# Designing a minibinder for a Flavobacteriales nucleotidyltransferase

The target is a nucleotidyltransferase from Flavobacteriales: MELDIRYKQRFANYTKALEQLKKALYYFEENAKNEKNDFLEIIGISVIKSFEFSFELAWNLMKDYATYQGITNVAGSRDAIREAFAMGLINEKNQMIWREMIISRNQSSHTYNQSTATDILKKIKEDYLFAFQDFEEKMKPLSQ

The starting binder: GFEEIKEKLAAIYATMDKPDLSDEEASEALDNIEDTLDELQREAAKEYGMPDDLPEKFKEYLNQ

Predicted complex (target, then binder):
Amino acid sequence: MELDIRYKQRFANYTKALEQLKKALYYFEENAKNEKNDFLEIIGISVIKSFEFSFELAWNLMKDYATYQGITNVAGSRDAIREAFAMGLINEKNQMIWREMIISRNQSSHTYNQSTATDILKKIKEDYLFAFQDFEEKMKPLSQ
Amino acid sequence: GFEEIKEKLAAIYATMDKPDLSDEEASEALDNIEDTLDELQREAAKEYGMPDDLPEKFKEYLNQ
């Protein structure tokens, strides 16, 4: 049987997406010292969009890897995260953080207000980026 | 200007939302976002007097 290389292709894009999330966040943080302006609005949106895309790539990567391992019936992000945790791909410290990402991802799609955006940006900076990076490190040796 | 860059980013993000996005399309979109974010930062340096060396500093930041 041919190996399912789908997860390896997904991992390459995941790594690229994380670098872009880091870049957007870096530009946002280095310029947040100034008063609000058009740049901060635009880069803030980019941080949230980069989070959304990184999250979509992450759970689809978990799904693709689960398929490679013979696990079927992964229907969505919640299932994918559960299986990834069971396979040891999510650190125990990040289990609740990944569940919070599901909520934030849904909020970013359905609610466009500054309070929600500010809350999500804070969680990206404080929690989500590190959880993404921990998952990246777990997948790196498996995707070589 | 900022409005052109904002529109460019919005267009790229819209292509990333399609349900059947191929790996090749995703990779191209990510490259375009990277270039556009650097364009945005350089425009901010020009328009608001913000630091113009952040792309270089970001590379150093990644190597910490």

Every structure and outcome here is a computed prediction, with no experimental measurement behind it.

## Helix 3 and the start of helix 2

Problem: I'd welcome your opinion: does A26R/L54N push the binder's predicted affinity up or down?

Solution: Neither direction, it seems, so the starting design stays. In binder helix 3, Leu54 rests against target Tyr26, Tyr27 and Glu30, whereas Asn54 only grazes Tyr26. In helix 2, the new Arg26 reaches target Leu57 but approaches the target's like-charged Arg10. Gains and losses may cancel.

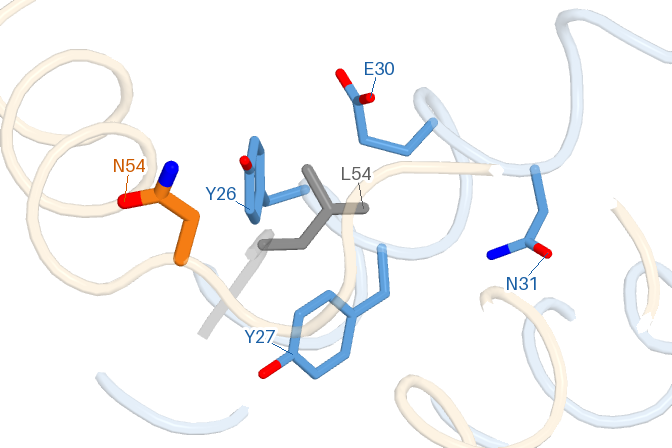
L54N, with the old side chain gray, the new one orange, and target Tyr26, Tyr27, Glu30 and Asn31 blue. In every panel, a dashed line is a polar contact in that particular model; a bond that most other predictions lack is treated as absent in the text.

Problem: Will Y61W/L62I let the modelled binder engage the target more strongly?

Solution: No, about as strongly, and the mutant is set aside. In helix 3, Tyr61 leans on target Tyr26, while the larger tryptophan merely brushes target Lys22. Leucine and isoleucine at position 62 both meet target Glu19. This end of the binder appears tolerant.

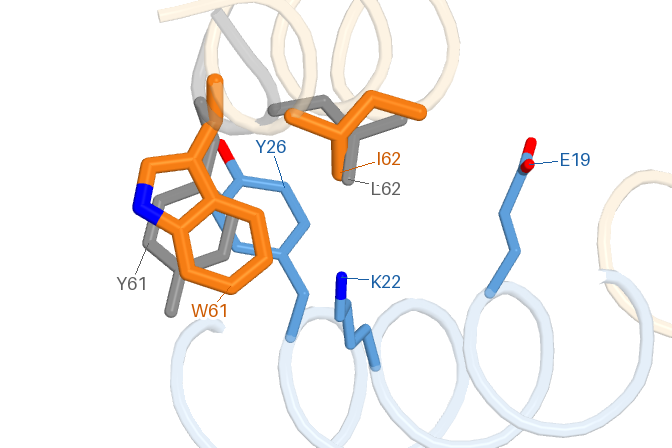
Y61W/L62I beside target Glu19, Lys22 and Tyr26.

## The target's Phe39 patch and its surroundings

Problem: If L9F/L40K were made, would you predict a stronger or weaker binder?

Solution: Weaker. Phe9 in binder helix 1 improves contact with target Ile42. In helix 2, however, Leu40 covers target Phe39, Ile42 and Ile43, and lysine loses Ile43. Placing a charge against this greasy patch is the likely cost.

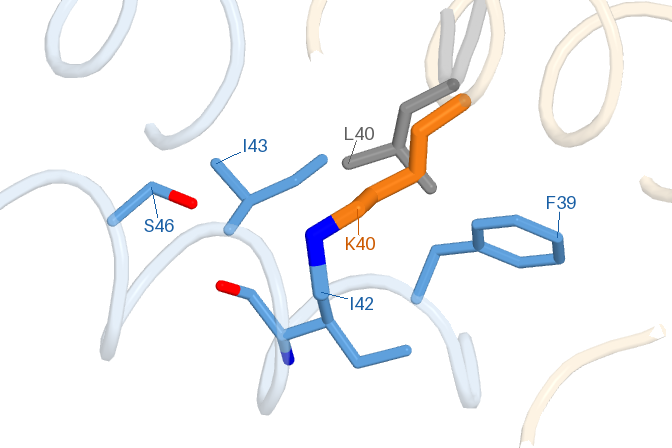
L40K beside target Phe39, Ile42, Ile43 and Ser46.

Problem: In your opinion, does F2Y/D38V move predicted affinity up or down?

Solution: Apparently neither, so the starting design remains. In helix 1, Tyr2 keeps an aromatic ring on target Phe39 and Ile42, though it loses target Asp38. In helix 2, valine removes the binder's own Asp38, with its salt bridge to target Lys23 and hydrogen bond to target Tyr27. The contacts do not explain why that loss is tolerated.

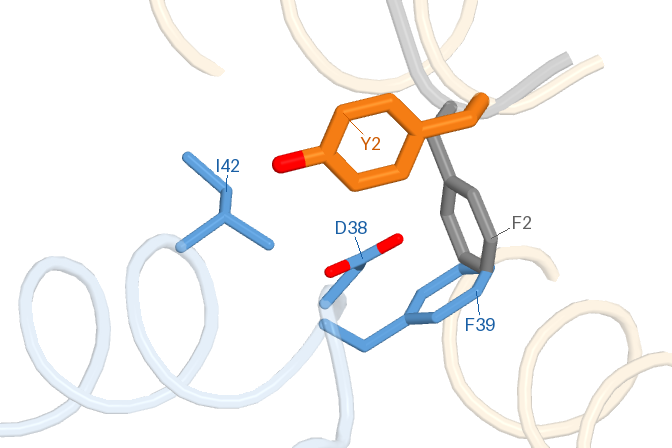
F2Y beside target Asp38, Phe39 and Ile42.

Problem: Is Y13F/M50Y expected to let the binder engage more strongly?

Solution: Yes, more strongly, and this becomes the best design so far, on which further changes are built. In helix 1, Phe13 gives up tyrosine's hydrogen bond to target Ser46, but stays against target Ser46 and Lys49 and adds Ile45. In the binder's loop, Tyr50 trades methionine's contact with target Asn31 for a hydrogen bond to target Asn37. A plain ring may suit the first site, and a hydroxyl the second.

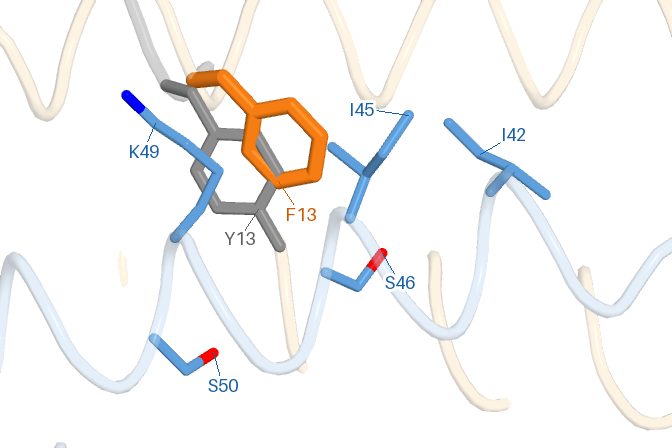
Y13F beside target Ile42, Ile45, Ser46 and Lys49.

Problem: With E34P/E47R, would you call the modelled binder stronger or weaker?

Solution: Weaker. Both changes lie in helix 2. Arg47 gains a salt bridge to target Asp38, while Pro34 loses glutamate's bridge to target Lys23 and contact with target Gln20. Proline also lacks the backbone NH that a helix needs, so it may strain the binder.

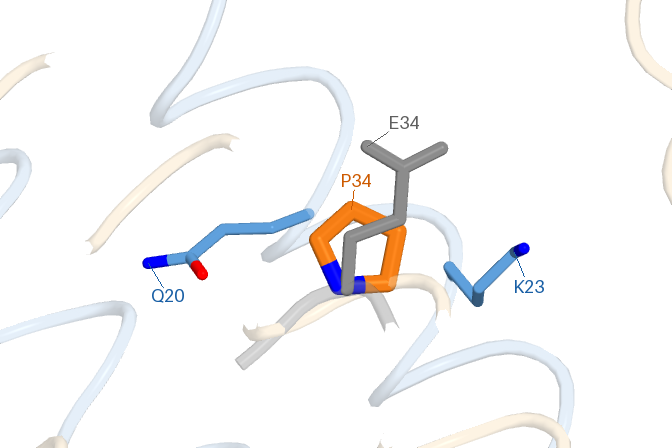
E34P beside target Gln20 and Lys23.

Problem: What is your view: does K6V/Y50M push computed affinity up or down?

Solution: Neither, it seems, and Lys6 and Tyr50 stay. Val6 in helix 1 makes fuller contact with target Ile42. The restored Met50 meets target Glu30 and Asn31 in place of the hydrogen bond to Asn37. This hints that Y13F supplies the earlier gain, although Val6 could be masking a loss.

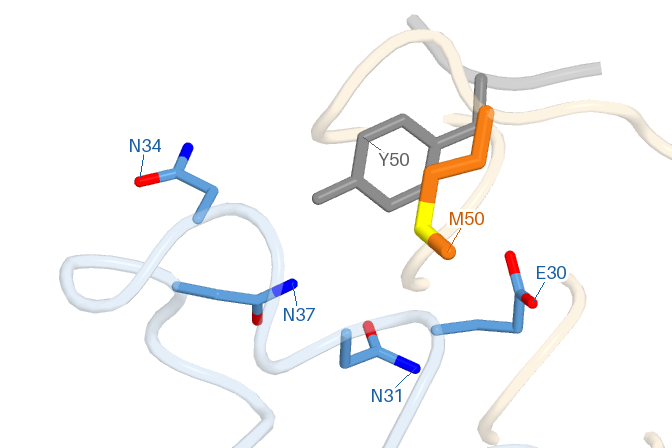
Y50M beside target Glu30, Asn31, Asn34 and Asn37.

Problem: Will F2P/L40A strengthen the binder's predicted hold on the target?

Solution: No, it weakens it. Binder Pro2 loses the ring's contact with target Ile42, and Ala40 only skims target Phe39, leaving Ile42 and Ile43 out of reach. Smaller side chains probably leave this hydrophobic patch poorly covered.

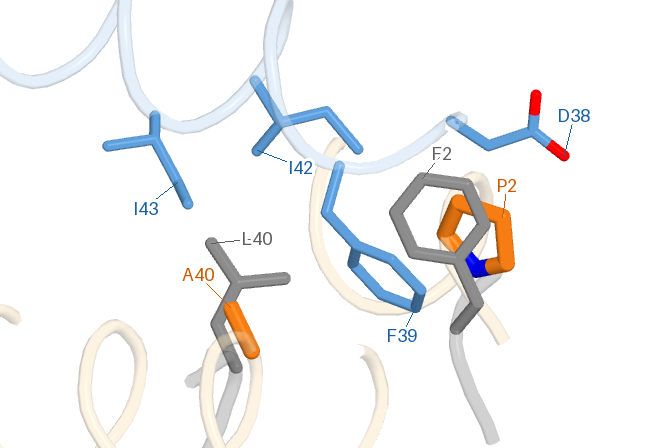
F2P/L40A beside target Asp38, Phe39, Ile42 and Ile43.

## Along helix 2

Problem: If E34D/L54F were made, would you expect a stronger or weaker binder?

Solution: Weaker, by prediction. Binder Asp34 keeps the salt bridge to target Lys23 but loses target Gln20. Binder Phe54 retains target Tyr27 and Glu30 but loses Tyr26. Since the mutant with Asn54 sheds more there without apparent harm, the shorter acid or the ring's bulk may be responsible.

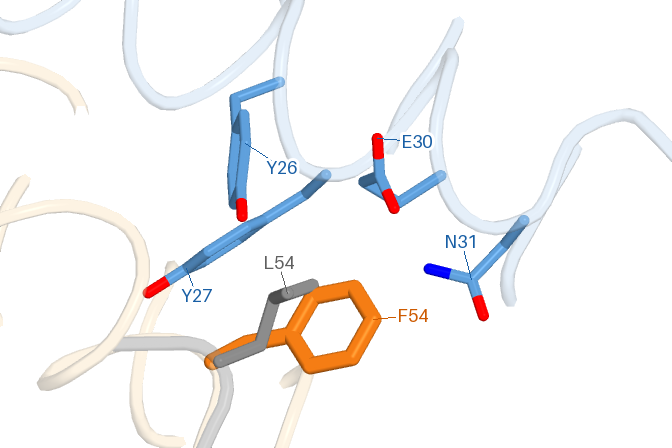
L54F beside target Tyr26, Tyr27, Glu30 and Asn31.

Problem: I'd welcome your view: does L37M/P55F send predicted affinity up or down?

Solution: Down. Leu37, midway along helix 2, nestles among target Lys23, Ala24 and Tyr27, and methionine exchanges Lys23 for Ile43. In helix 3, Pro55 lightly touches target Tyr27, whereas Phe55 meets target Lys23. Branched leucine may fit better, or proline may help set the binder's shape.

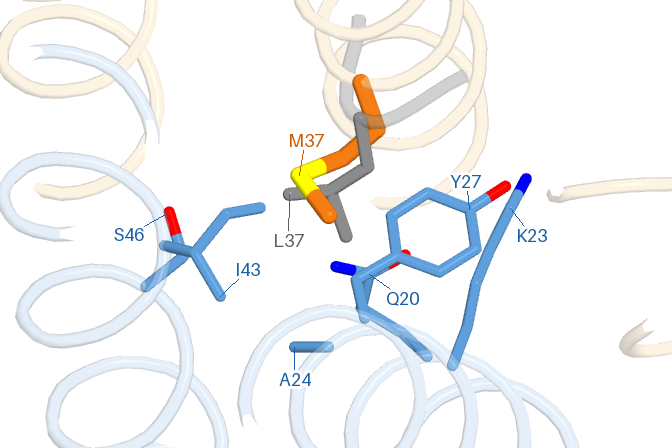
L37M beside target Lys23, Ala24, Tyr27 and Ile43.

Problem: Will F2I/L40A let the modelled binder engage more strongly?

Solution: No, less strongly. Binder Ile2, like proline, touches target Asp38 and Phe39 but misses Ile42, and binder Ala40 again falls short of target Ile42 and Ile43. Every mutant replacing Leu40 fares worse, suggesting that it matters, though it is never changed alone.

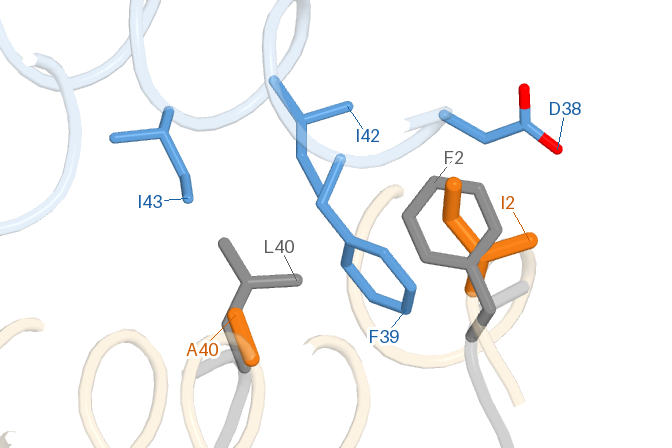
F2I/L40A beside target Asp38, Phe39, Ile42 and Ile43.

Problem: Given E34Q/D38S, would you predict a stronger or weaker binder?

Solution: Weaker. Binder Glu34 and Asp38 both form salt bridges with target Lys23. Gln34 keeps contact with target Gln20, and Ser38 offers that lysine a hydrogen bond, but neither is charged. As the mutant carrying D38V holds up with Glu34 present, the lysine may need at least one acidic partner.

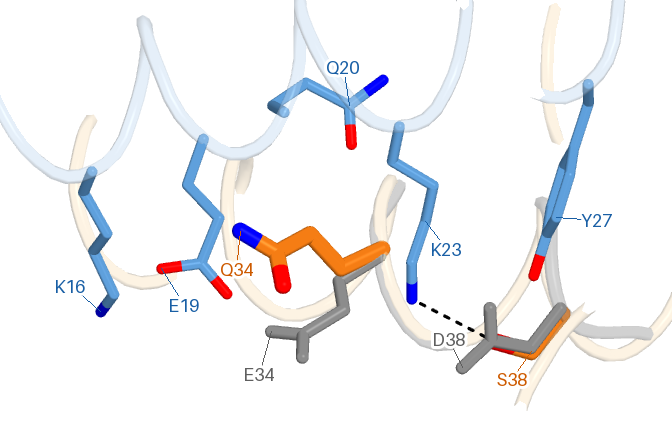
E34Q/D38S beside target Glu19, Gln20, Lys23 and Tyr27.

Problem: Would you say S27T/L30Y pushes computed affinity up or down?

Solution: Down, by a large margin. In helix 2, Thr27 loses serine's hydrogen bonding to target Lys16. Binder Leu30 fits among target Asn13, Lys16, Ala17 and Phe53, and tyrosine swaps Phe53 for Gln20. The helices may lie too close here for a branched threonine and a long, polar-tipped ring, though the two effects cannot be separated.

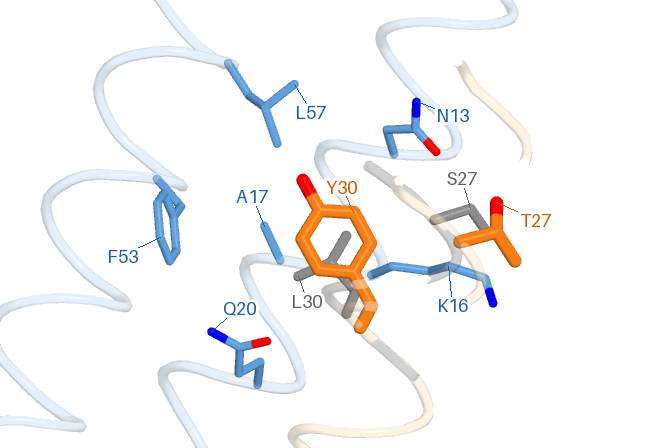
S27T/L30Y beside target Asn13, Lys16, Ala17, Gln20 and Phe53.

## Helix 1, helix 2 and the loop to helix 3

Problem: Is K6M/D17F predicted to make the binder engage more strongly?

Solution: No, less strongly. Binder Met6 settles against target Ile42, much as the tolerated valine does. Further along helix 1, Phe17 meets target Glu52 and Phe53, removing an acid near Glu52 but also its salt bridge to target Lys49. That bridge may be worth more than the ring's new contacts.

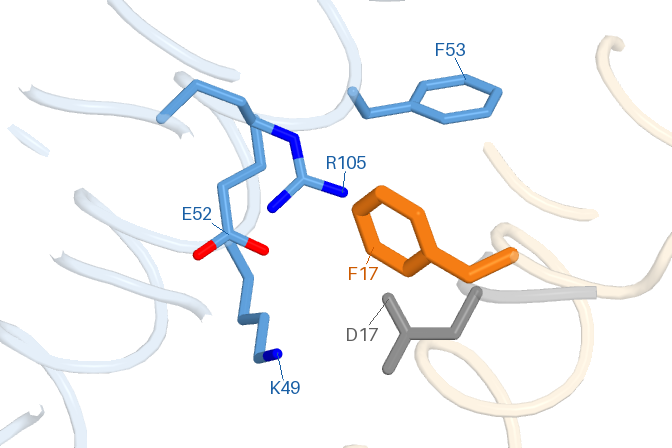
D17F beside target Lys49, Glu52 and Phe53.

Problem: If Q41K/A44E were made, would you call the modelled binder stronger or weaker?

Solution: Weaker. In helix 2, Lys41 keeps target Tyr27 and adds Phe39, but loses glutamine's hydrogen bond to target Asn31. Binder Glu44 takes over that bond while occupying alanine's place against target Phe39. Surrounding this ring with charged side chains is plausibly unfavorable.

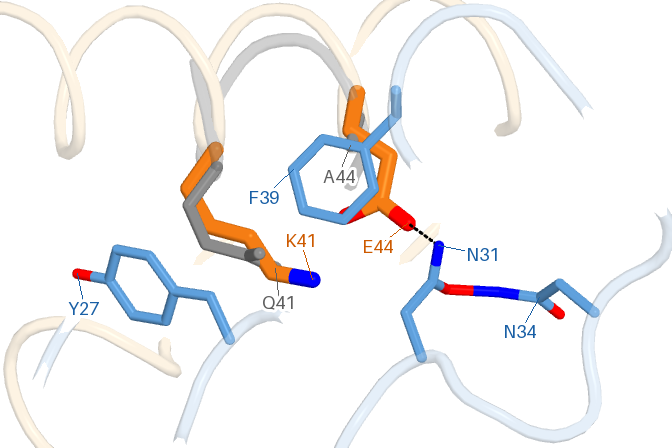
Q41K/A44E beside target Tyr27, Asn31 and Phe39.

Problem: Your opinion, please: does Q41K/Y48I move predicted affinity up or down?

Solution: Down. Binder Lys41 again lacks the hydrogen bond to target Asn31. At the end of helix 2, Tyr48 lies against target Asn37 and Phe39 and hydrogen-bonds to the backbone of target Asp38. Isoleucine has no hydroxyl and scarcely reaches this surface. Either loss could account for the decline.

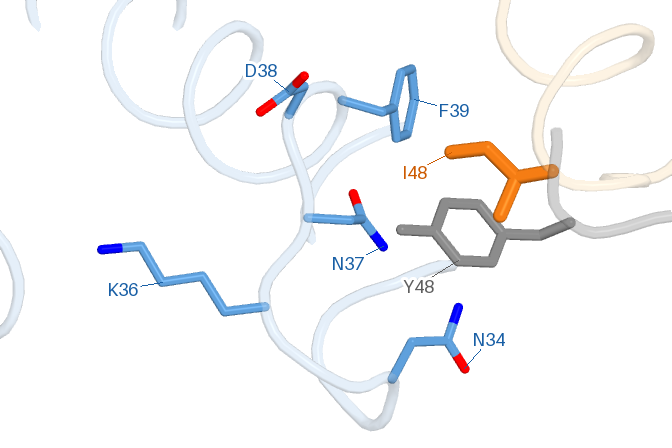
Y48I beside target Asn37, Asp38 and Phe39.

Problem: Will M16F/Y50F let the modelled binder grip the target more strongly?

Solution: No, less strongly. In helix 1, Phe16 touches target Phe53 as methionine does, but neighboring Asp17 loses its salt bridge to target Lys49. Binder Phe50 meets target Asn34 and cannot hydrogen-bond to Asn37. The mutant with Met50 lacks that bond too and holds up, so the disturbance around position 16 may matter more.

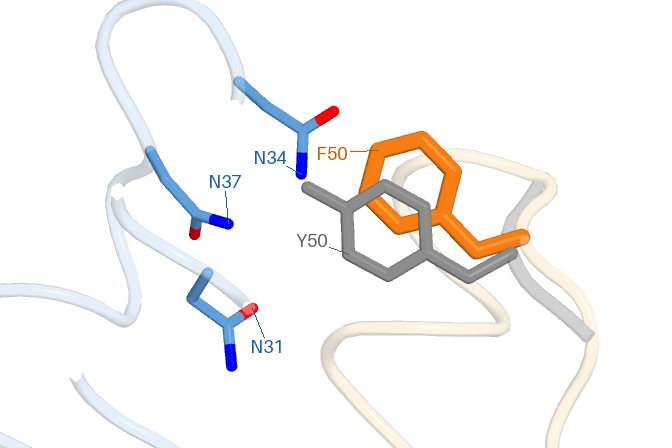
Y50F beside target Asn31, Asn34 and Asn37.

Problem: With K6R/E34G, would you predict a stronger or weaker binder?

Solution: Stronger, and both changes are kept. Where binder Lys6 only grazes target Ile42, arginine lies against it and forms salt bridges with target Asp38 and Glu41. Binder Gly34 gives up a bridge to target Lys23, but removes an acid near target Glu19 and makes backbone hydrogen bonds with target Gln20 and Lys23. Binder Asp38 still pairs with that lysine. Better charge matching at either site may explain the gain.

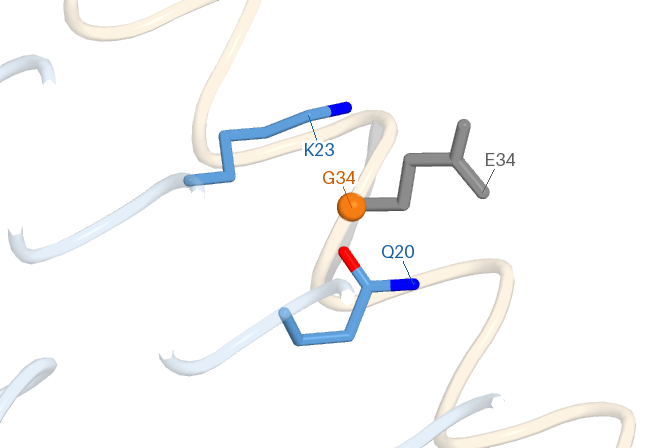
E34G beside target Gln20 and Lys23.

## The whole interface

The best design overall carries K6R/Y13F/E34G/M50Y. Its interface is modelled with confidence, and it is predicted to bind far better than the start.

Its sequence: GFEEIREKLAAIFATMDKPDLSDEEASEALDNIGDTLDELQREAAKEYGYPDDLPEKFKEYLNQ

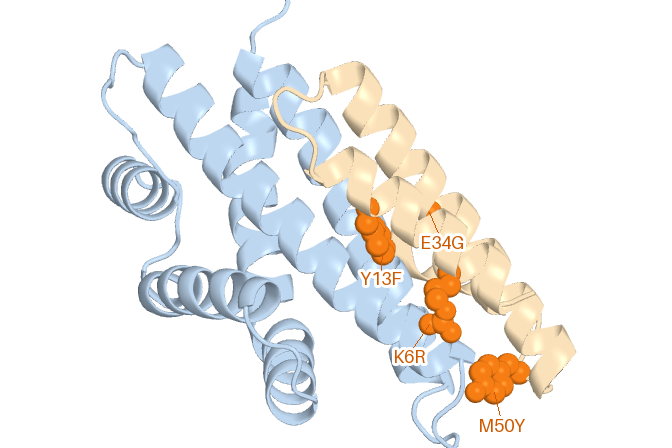
The final complex, with the target pale blue, the binder pale orange and the side chains that differ from the start as orange spheres.

What does this target want? Because the changes come in pairs, lessons about single positions are inferences.

The predictions favor a closely fitting hydrophobic face on binder helix 2: Leu30 beside target Ala17, Leu37 beside target Ala24 and Tyr27, and Leu40 on target Phe39, Ile42 and Ile43. Aromatic Phe2 and Tyr48 and small Ala44 complete the binder's cover of that patch, while its Phe13 and Met16 meet target Phe53.

Around this core, they favor matched polar partners: binder Arg6 for target Asp38 and Glu41, Asp17 for target Lys49, Ser27 for target Lys16, Gln41 for target Asn31, and an acid for target Lys23. Glycine suits binder position 34, at least alongside Arg6. Position 50 accepts tyrosine or methionine, and the end of helix 3 looks forgiving.

They disfavor shrinking or charging the binder's side chains around target Phe39, putting proline midway along helix 2, and leaving target Lys23 without an acidic partner. Above all, they disfavor added bulk at binder positions 27 and 30 together.